Researcher: The target is an SRPBCC family protein from Frankia.

Target sequence: MGDVASSRRHVWVEAAAERVWALVGDPGAIAAWFPSIVACEMSGSTRTCTLRSGEVVAEEIITVDDALMRLQYRIVRGIDVESHLGTVDVIPDGNHRCLVLYATDVRPDDLAGPLGTSVERALDLLAERFEQPSTRPD

Starting nanobody, numbered sequentially along the chain: QVQLVESGGGLVQPGGSLRLSCAASRSLSSGTMMGWYRQAPGKERESVASHGGSGSKYYADSVKGRFTISRDNAKNTVYLQMNSLKPEDTAVYYCTTFDFADFERSWGQGTQVTVSS

This is the structural model for those sequences.
Amino acid sequence: MGDVASSRRHVWVEAAAERVWALVGDPGAIAAWFPSIVACEMSGSTRTCTLRSGEVVAEEIITVDDALMRLQYRIVRGIDVESHLGTVDVIPDGNHRCLVLYATDVRPDDLAGPLGTSVERALDLLAERFEQPSTRPD
Amino acid sequence: QVQLVESGGGLVQPGGSLRLSCAASRSLSSGTMMGWYRQAPGKERESVASHGGSGSKYYADSVKGRFTISRDNAKNTVYLQMNSLKPEDTAVYYCTTFDFADFERSWGQGTQVTVSS
């Protein structure tokens, strides 16, 4: 078996951290911003996601910490990982932007790169969501 | 919309060998796992072996030391060499791909492997 490998991606978002956290810090809202997830259902701490492919992936929510603006979860069923921990952090930078970090720790280790690619796509779309042209002054 | 075509299944006596092949209809990214699942009658489909584009390999405990997965990226093909076959290995074997970069999965139609005396 491979060792645990890590990836981490980031994006700057032109919005206050609290606005971004309202979306990414809600575990049940992941389908609104993660492009391959079309539906999401919460039951207690279990998040069940339906992928565009039709597959159903079960995840366990480990951490939702509003003070840190940190969400952590594990994939537990539905796709082949031996172990997985996803971590999303929102870090304020003044009142008008924030840094979003999204880390993946995974086994087997060659999944870290591909999962980093899927995360990067999700982060890019997240940032675009908050950078709409309608923010132009009158 | 990757098509996967398995071959190499059949009937074999205990202790025998088979080699399964699975060809993808087009080139797959290095972020795509190719592998094999199996499903015996009345049982859930289970992972058997997987091969990452960068060379990582996974084997279920029940097949370690008997099965070997290999991958030819130039031919978009994964192989499963199955040695020392046991009746418990009897199942439909499905080729599968999963692209962790976009969470897309494809399945083959399955090939029957039967191990009996």

Modeller: All the structures and binding outcomes here are computed, and none has been measured.

Researcher: With the starting nanobody as the template, what does Y58R/R105D do?

Modeller: This mutant is predicted to bind worse. Binder Arg105, in CDR3, forms a salt bridge with target Glu55, so aspartate would put two negative charges close together. Binder Tyr58, in CDR2, has no consistent contact to lose. Repulsion is a plausible cause, but the mutant has no reliable bound structure and the two replacements cannot be separated.

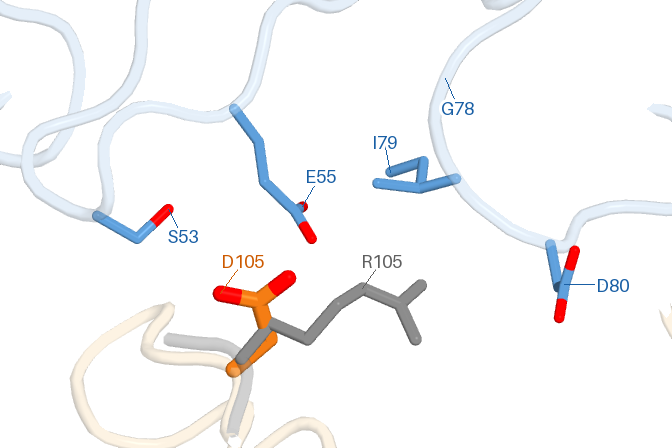
R105D, overlaid on the template's pose, with the old side chain gray, the new one orange and target residues, including Glu55 and Asp80, blue. Each close-up shows one of several predicted models, with close polar atoms joined by dashes; the text follows the consensus of the predictions, so the two can differ.

Researcher: What about G52P/F100W?

Modeller: Predicted binding is worse, with no dependable placement on the target. Binder Phe100, in CDR3, sits among target Ile79, Val81, Leu111, Pro114 and Leu115, a hydrophobic pocket that tryptophan may overfill. Binder Gly52, in CDR2, has no regular partner, although proline could distort its loop. Either replacement could be responsible.

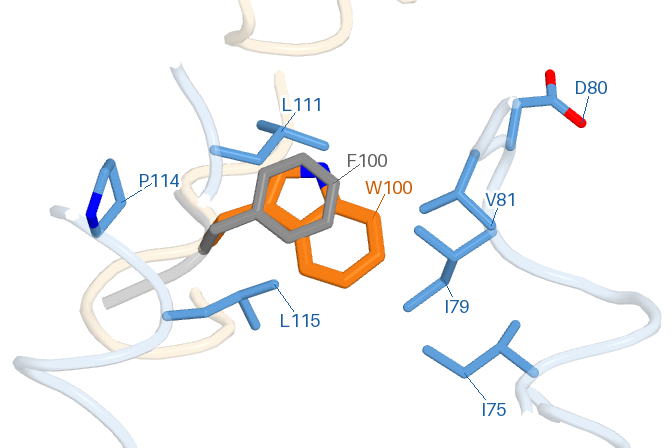
F100W among target Ile79, Val81, Leu111, Pro114 and Leu115.

Researcher: How does G31Q/M33A/R105N fare?

Modeller: It is also predicted to bind worse. In the binder's CDR1, Gly31 only grazes target Pro114, while Met33 rests against target Leu111. Alanine would shorten that hydrophobic reach, and asparagine at 105 cannot form a salt bridge with target Glu55. These are inferences from the template, since the mutant's position is uncertain.

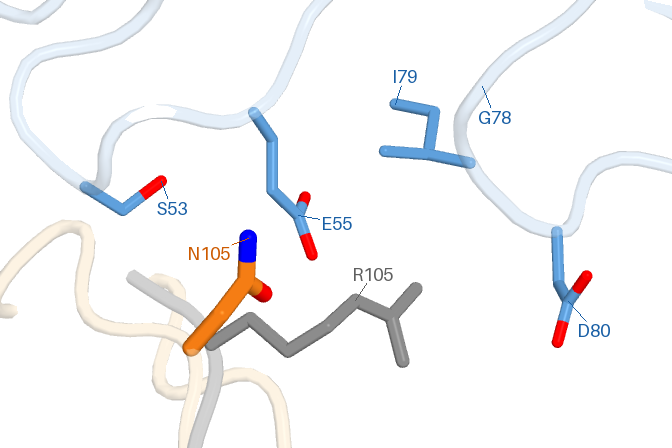
R105N, overlaid on the template's pose, near target Ser53, Glu55 and Gly78.

Researcher: And R105Y by itself?

Modeller: The prediction is worse binding, so the starting nanobody remains the template. Tyrosine removes the charge that pairs with target Glu55, and no convincing complex emerges. Because this is a single replacement, it suggests that arginine helps anchor this particular template.

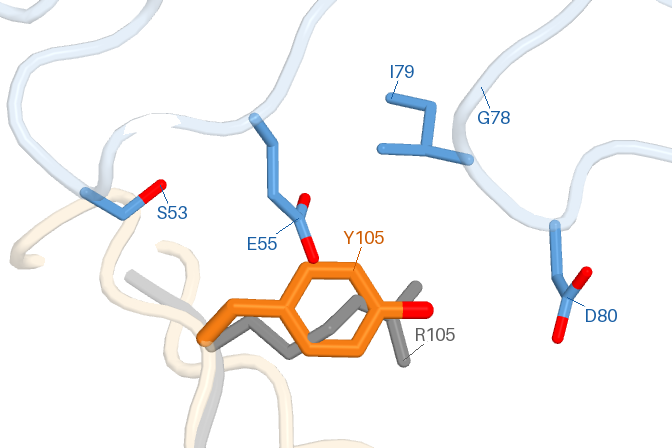
R105Y, overlaid on the template's pose, beside target Glu55, Gly78 and Ile79.

Researcher: What happens with G52F?

Modeller: This mutant is predicted to bind better and becomes the template. Where glycine has no side chain to offer, phenylalanine lies against target Asp80, Pro108 and Leu111, probably filling an empty, partly hydrophobic space. Binder Ser54 also gains a backbone hydrogen bond to target Asp110. The gain comes despite losses elsewhere, including hydrogen bonds from binder Ser56 to target Asp110 and from binder Phe100's backbone to target Ser118.

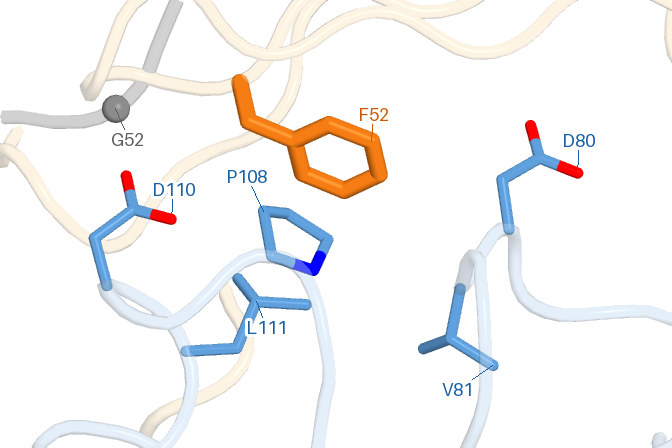
G52F with target Asp80, Pro108, Asp110 and Leu111.

Researcher: What does G31W do on that template?

Modeller: It is predicted to bind worse. Tryptophan turns a glancing contact with target Pro114 into a fuller one, and binder Phe100 also gains contact with that proline. The contacts do not explain the decline, and Gly31 stays.

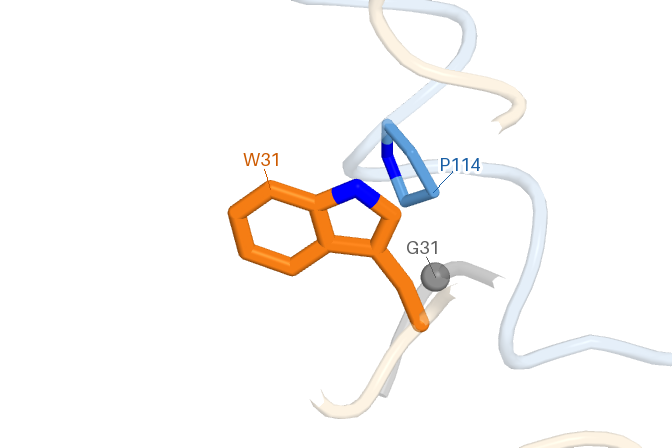
G31W next to target Pro114.

Researcher: How about F52Y/A101P?

Modeller: Modelled binding is worse, so neither replacement is kept. Binder Tyr52 hydrogen-bonds to the backbone of target Asp80. In CDR3, Pro101 keeps alanine's contact with target Thr117 and trades target Pro114 for Ser118, adding a backbone hydrogen bond. Binder Asp102 even gains a salt bridge to target Arg121. These gains leave the result unexplained; proline may strain the loop, but its effect is not isolated.

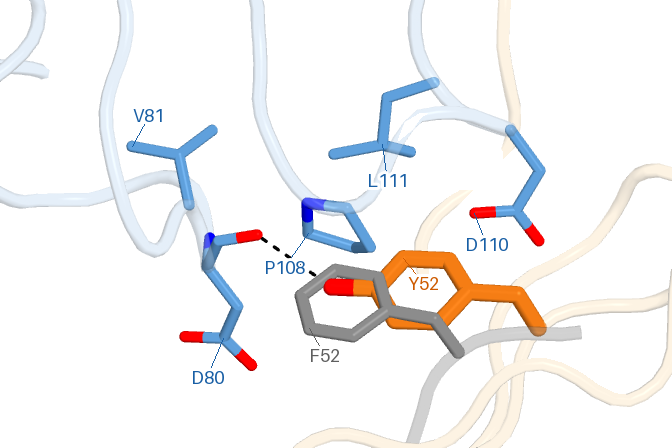
F52Y near target Asp80, Pro108, Asp110 and Leu111.

Researcher: What comes of K57T/R105Y?

Modeller: The pair is predicted to bind better, and both replacements carry forward. Binder position 57, in CDR2, makes no lasting contact with either side chain. Tyr105 gives up the salt bridge but still lies against target Glu55 and hydrogen-bonds to the backbone of target Gly78. Elsewhere, binder Asp102 gains a salt bridge with target Arg121, and binder Phe103 regains target Phe34. R105Y alone fares worse on the starting nanobody, so its effect seems to depend on Phe52, Thr57 or both.

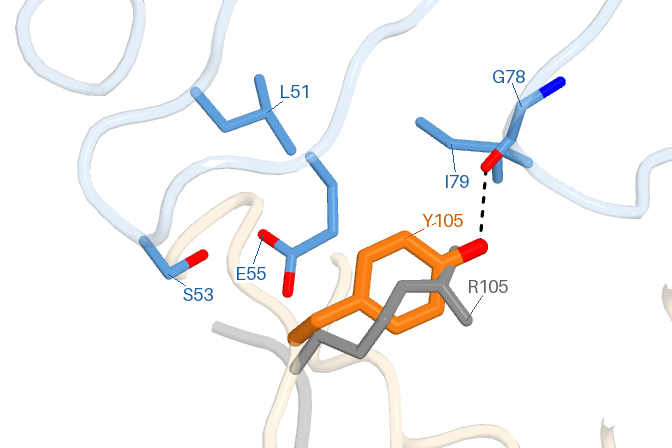
R105Y with target Leu51, Glu55 and Gly78.

Researcher: What is the effect of F100L?

Modeller: This mutant is predicted to bind far worse and has no reliable docking position. In the template, binder Phe100 touches target Ile79, Val81, Leu111 and Leu115. Leucine is hydrophobic too, but smaller and branched, so the pocket probably needs the volume and flat shape of the ring.

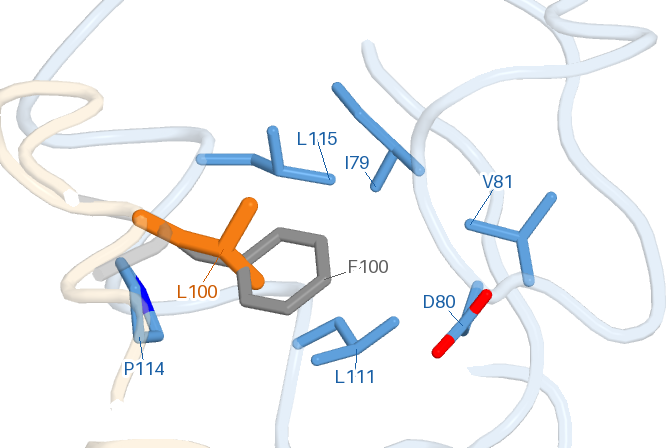
F100L among target Ile79, Val81, Leu111 and Leu115.

Researcher: And Y58K/F103L/Y105E?

Modeller: Predicted binding is far worse, with no trustworthy bound arrangement. In the template, Tyr58 touches target Asp80, and CDR3's Phe103 nestles among target Phe34, Leu51, Ile75, Ile79 and Leu115. Glutamate at binder position 105 would face target Glu55 and may be repelled. With three aromatic rings removed together, though, no single replacement can take the blame.

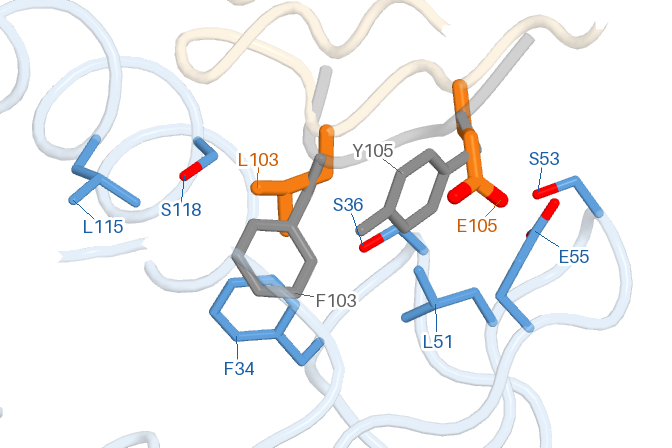
F103L/Y105E, overlaid on the template's pose, with target Phe34, Leu51, Glu55 and Leu115.

Researcher: What does F98G do?

Modeller: It too is predicted to bind far worse, leaving the template unchanged. Binder Phe98, in CDR3, leans on target Ile79, and the mutant cannot be placed with confidence. Glycine removes that hydrophobic contact and frees the backbone, so the ring may both cover the target and support the loop's shape.

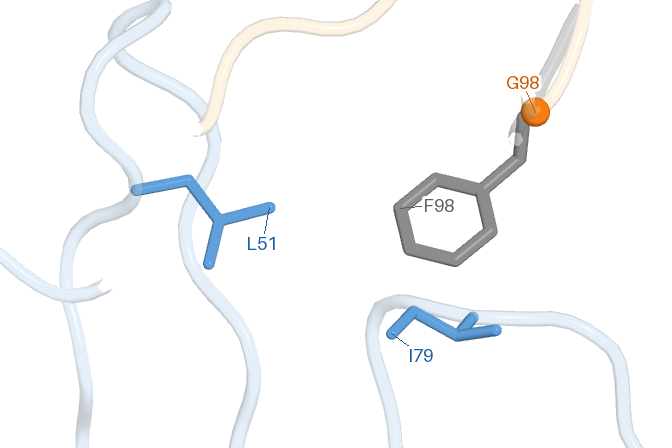
F98G, overlaid on the template's pose, near target Leu51 and Ile79.

Researcher: How does Y58L compare?

Modeller: It is predicted to bind better and joins the template. Tyrosine touches target Asp80, whereas leucine lies along target Asp80, Val81 and Glu82. The smaller, branched side chain may fit this stretch more closely. Binder Asp102 also gains a backbone hydrogen bond to target Ser36, and binder Tyr105 reaches target Leu51.

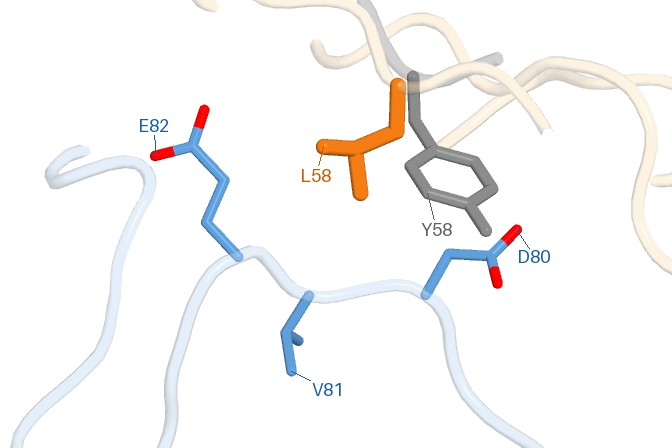
Y58L alongside target Asp80, Val81 and Glu82.

Researcher: What about S54K/A101V?

Modeller: Better binding is predicted, and both are kept. In CDR2, Lys54 loses serine's side-chain hydrogen bond to target Asp110 but retains the backbone one, and its charge may suit this acidic patch. Binder Gly55 and Ser56 gain hydrogen bonds to the same aspartate. Binder Val101 offers more hydrophobic surface than alanine to target Pro114 and Thr117, and its backbone hydrogen bond shifts from target Arg121 to Ser118. Either replacement may supply the benefit.

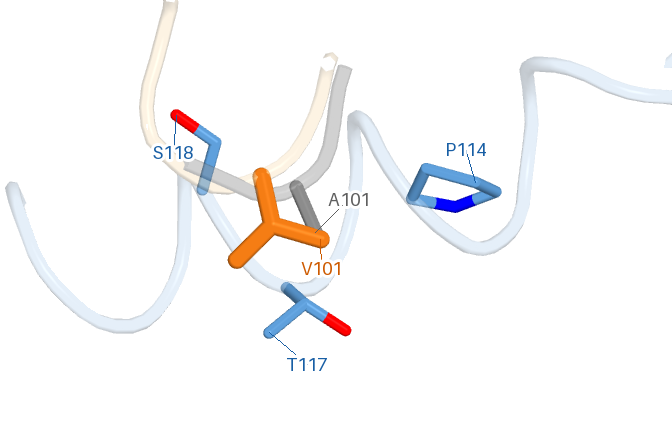
A101V beside target Pro114, Thr117 and Ser118.

Researcher: What happens with F52Y/S56N/F103L?

Modeller: The mutant is predicted to bind better and becomes the template. Binder Tyr52 keeps the ring against target Pro108, Asp110 and Leu111 while adding a hydrogen bond to target Asp80's backbone. In CDR2, Asn56 hydrogen-bonds to target Asp109 as well as Asp110, where serine bonds only to the latter. Binder Leu103 touches target Phe34 and Ser36 in place of Ile79, Leu115 and Ser118. The richer polar network may help, but no replacement is isolated, and F52Y and F103L both appear in earlier mutants that fare worse.

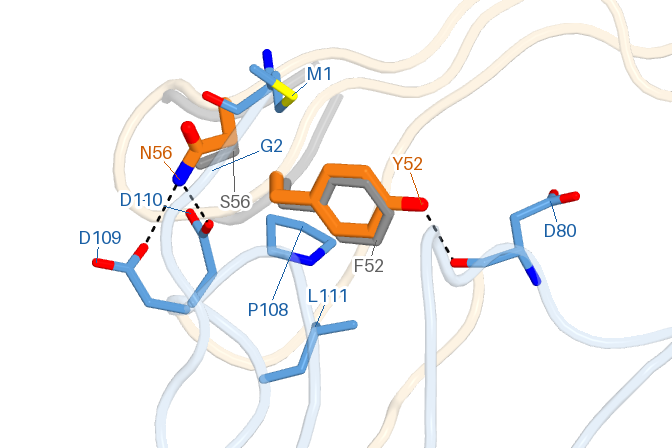
F52Y/S56N with target Asp80, Pro108, Asp109 and Asp110.

Researcher: How does Y105I fare?

Modeller: It is predicted to bind worse. Isoleucine still touches target Glu55, but loses tyrosine's contact with target Leu51 and the hydrogen bonds to target Ser53 and Gly78. This site seems to prefer a longer side chain that can donate a hydrogen bond.

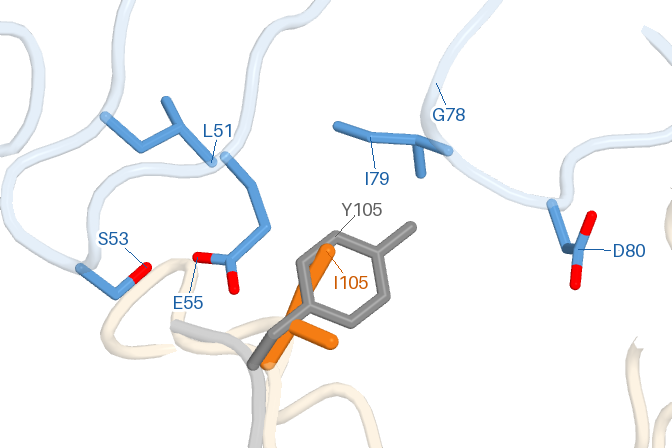
Y105I near target Leu51, Ser53, Glu55 and Gly78.

Researcher: And Y52M/F100S/Y105Q?

Modeller: Modelled binding is far worse, and the nanobody sits differently on the target. Binder Met52 loses the hydrogen bond to target Asp80 and touches target Asp110 and Pro114. Binder Ser100 leaves the hydrophobic pocket for target Pro114 and Thr117, while binder Gln105 moves to target Ile79 and Asp80. Losing three aromatic anchors together probably lets the interface slip.

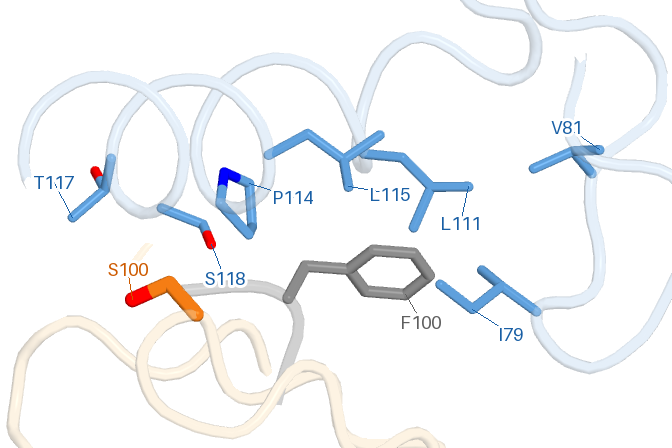
F100S with target Ile79, Leu111, Pro114, Thr117 and Ser118.

Researcher: What does F100Y do?

Modeller: It is predicted to bind worse, so Phe100 stays. Tyrosine keeps contact with target Ile79, Leu111 and Leu115 and hydrogen-bonds to target Asp80's backbone, but loses target Val81. The new bond may not repay the cost of fitting a hydroxyl into a hydrophobic pocket.

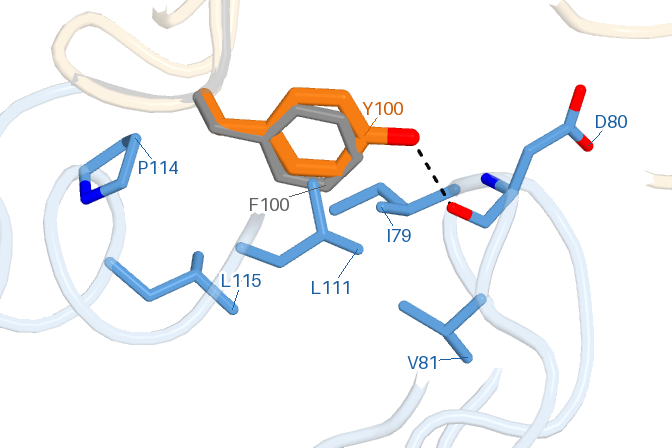
F100Y among target Ile79, Asp80, Val81, Leu111 and Leu115.

Researcher: Which design is best overall?

Modeller: The current template, which carries G52Y/S54K/S56N/K57T/Y58L/A101V/F103L/R105Y. It is predicted to bind far better than the starting nanobody, and its interface is modelled with confidence.

Final sequence: QVQLVESGGGLVQPGGSLRLSCAASRSLSSGTMMGWYRQAPGKERESVASHYGKGNTLYADSVKGRFTISRDNAKNTVYLQMNSLKPEDTAVYYCTTFDFVDLEYSWGQGTQVTVSS

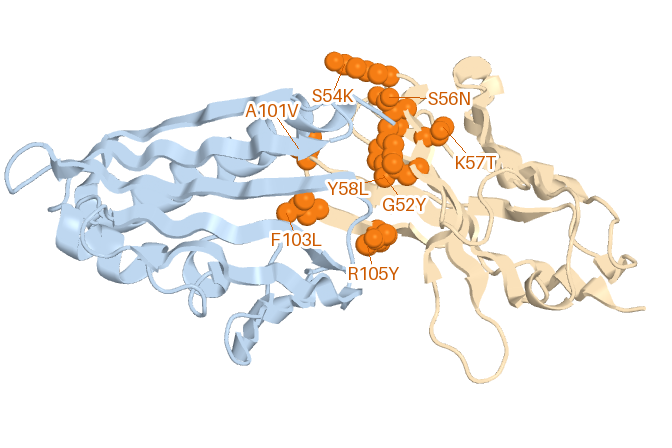
The final complex, with the target pale blue, the binder pale orange and side chains that differ from the start as orange spheres.

Researcher: What does this target want from a binder?

Modeller: The predictions favor a hydrophobic center surrounded by hydrogen bonds. In CDR3, that means Phe98 against target Leu51 and Ile79, and Phe100 in the pocket formed by target Ile79, Val81, Leu111 and Leu115. Nearby, binder Val101 and Leu103 cover adjoining surface, and binder Asp102 pairs with target Arg121. Binder position 105 suits a long hydrogen-bond donor beside target Glu55 and Gly78: arginine in the starting context, tyrosine in the later one.

In CDR2, they favor an aromatic ring at 52 against target Pro108 and Leu111, and leucine at 58 along target Val81 and Glu82, each supported by a single replacement. Binder Lys54 and Asn56 appear to suit the target's acidic Asp109 and Asp110, though that evidence comes from combined replacements.

The predictions argue against glycine at binder position 98, leucine or tyrosine at 100, tryptophan at 31, and isoleucine or, less certainly, acidic residues at 105. They also suggest judging each replacement in its own template, since added contacts alone do not ensure better predicted binding.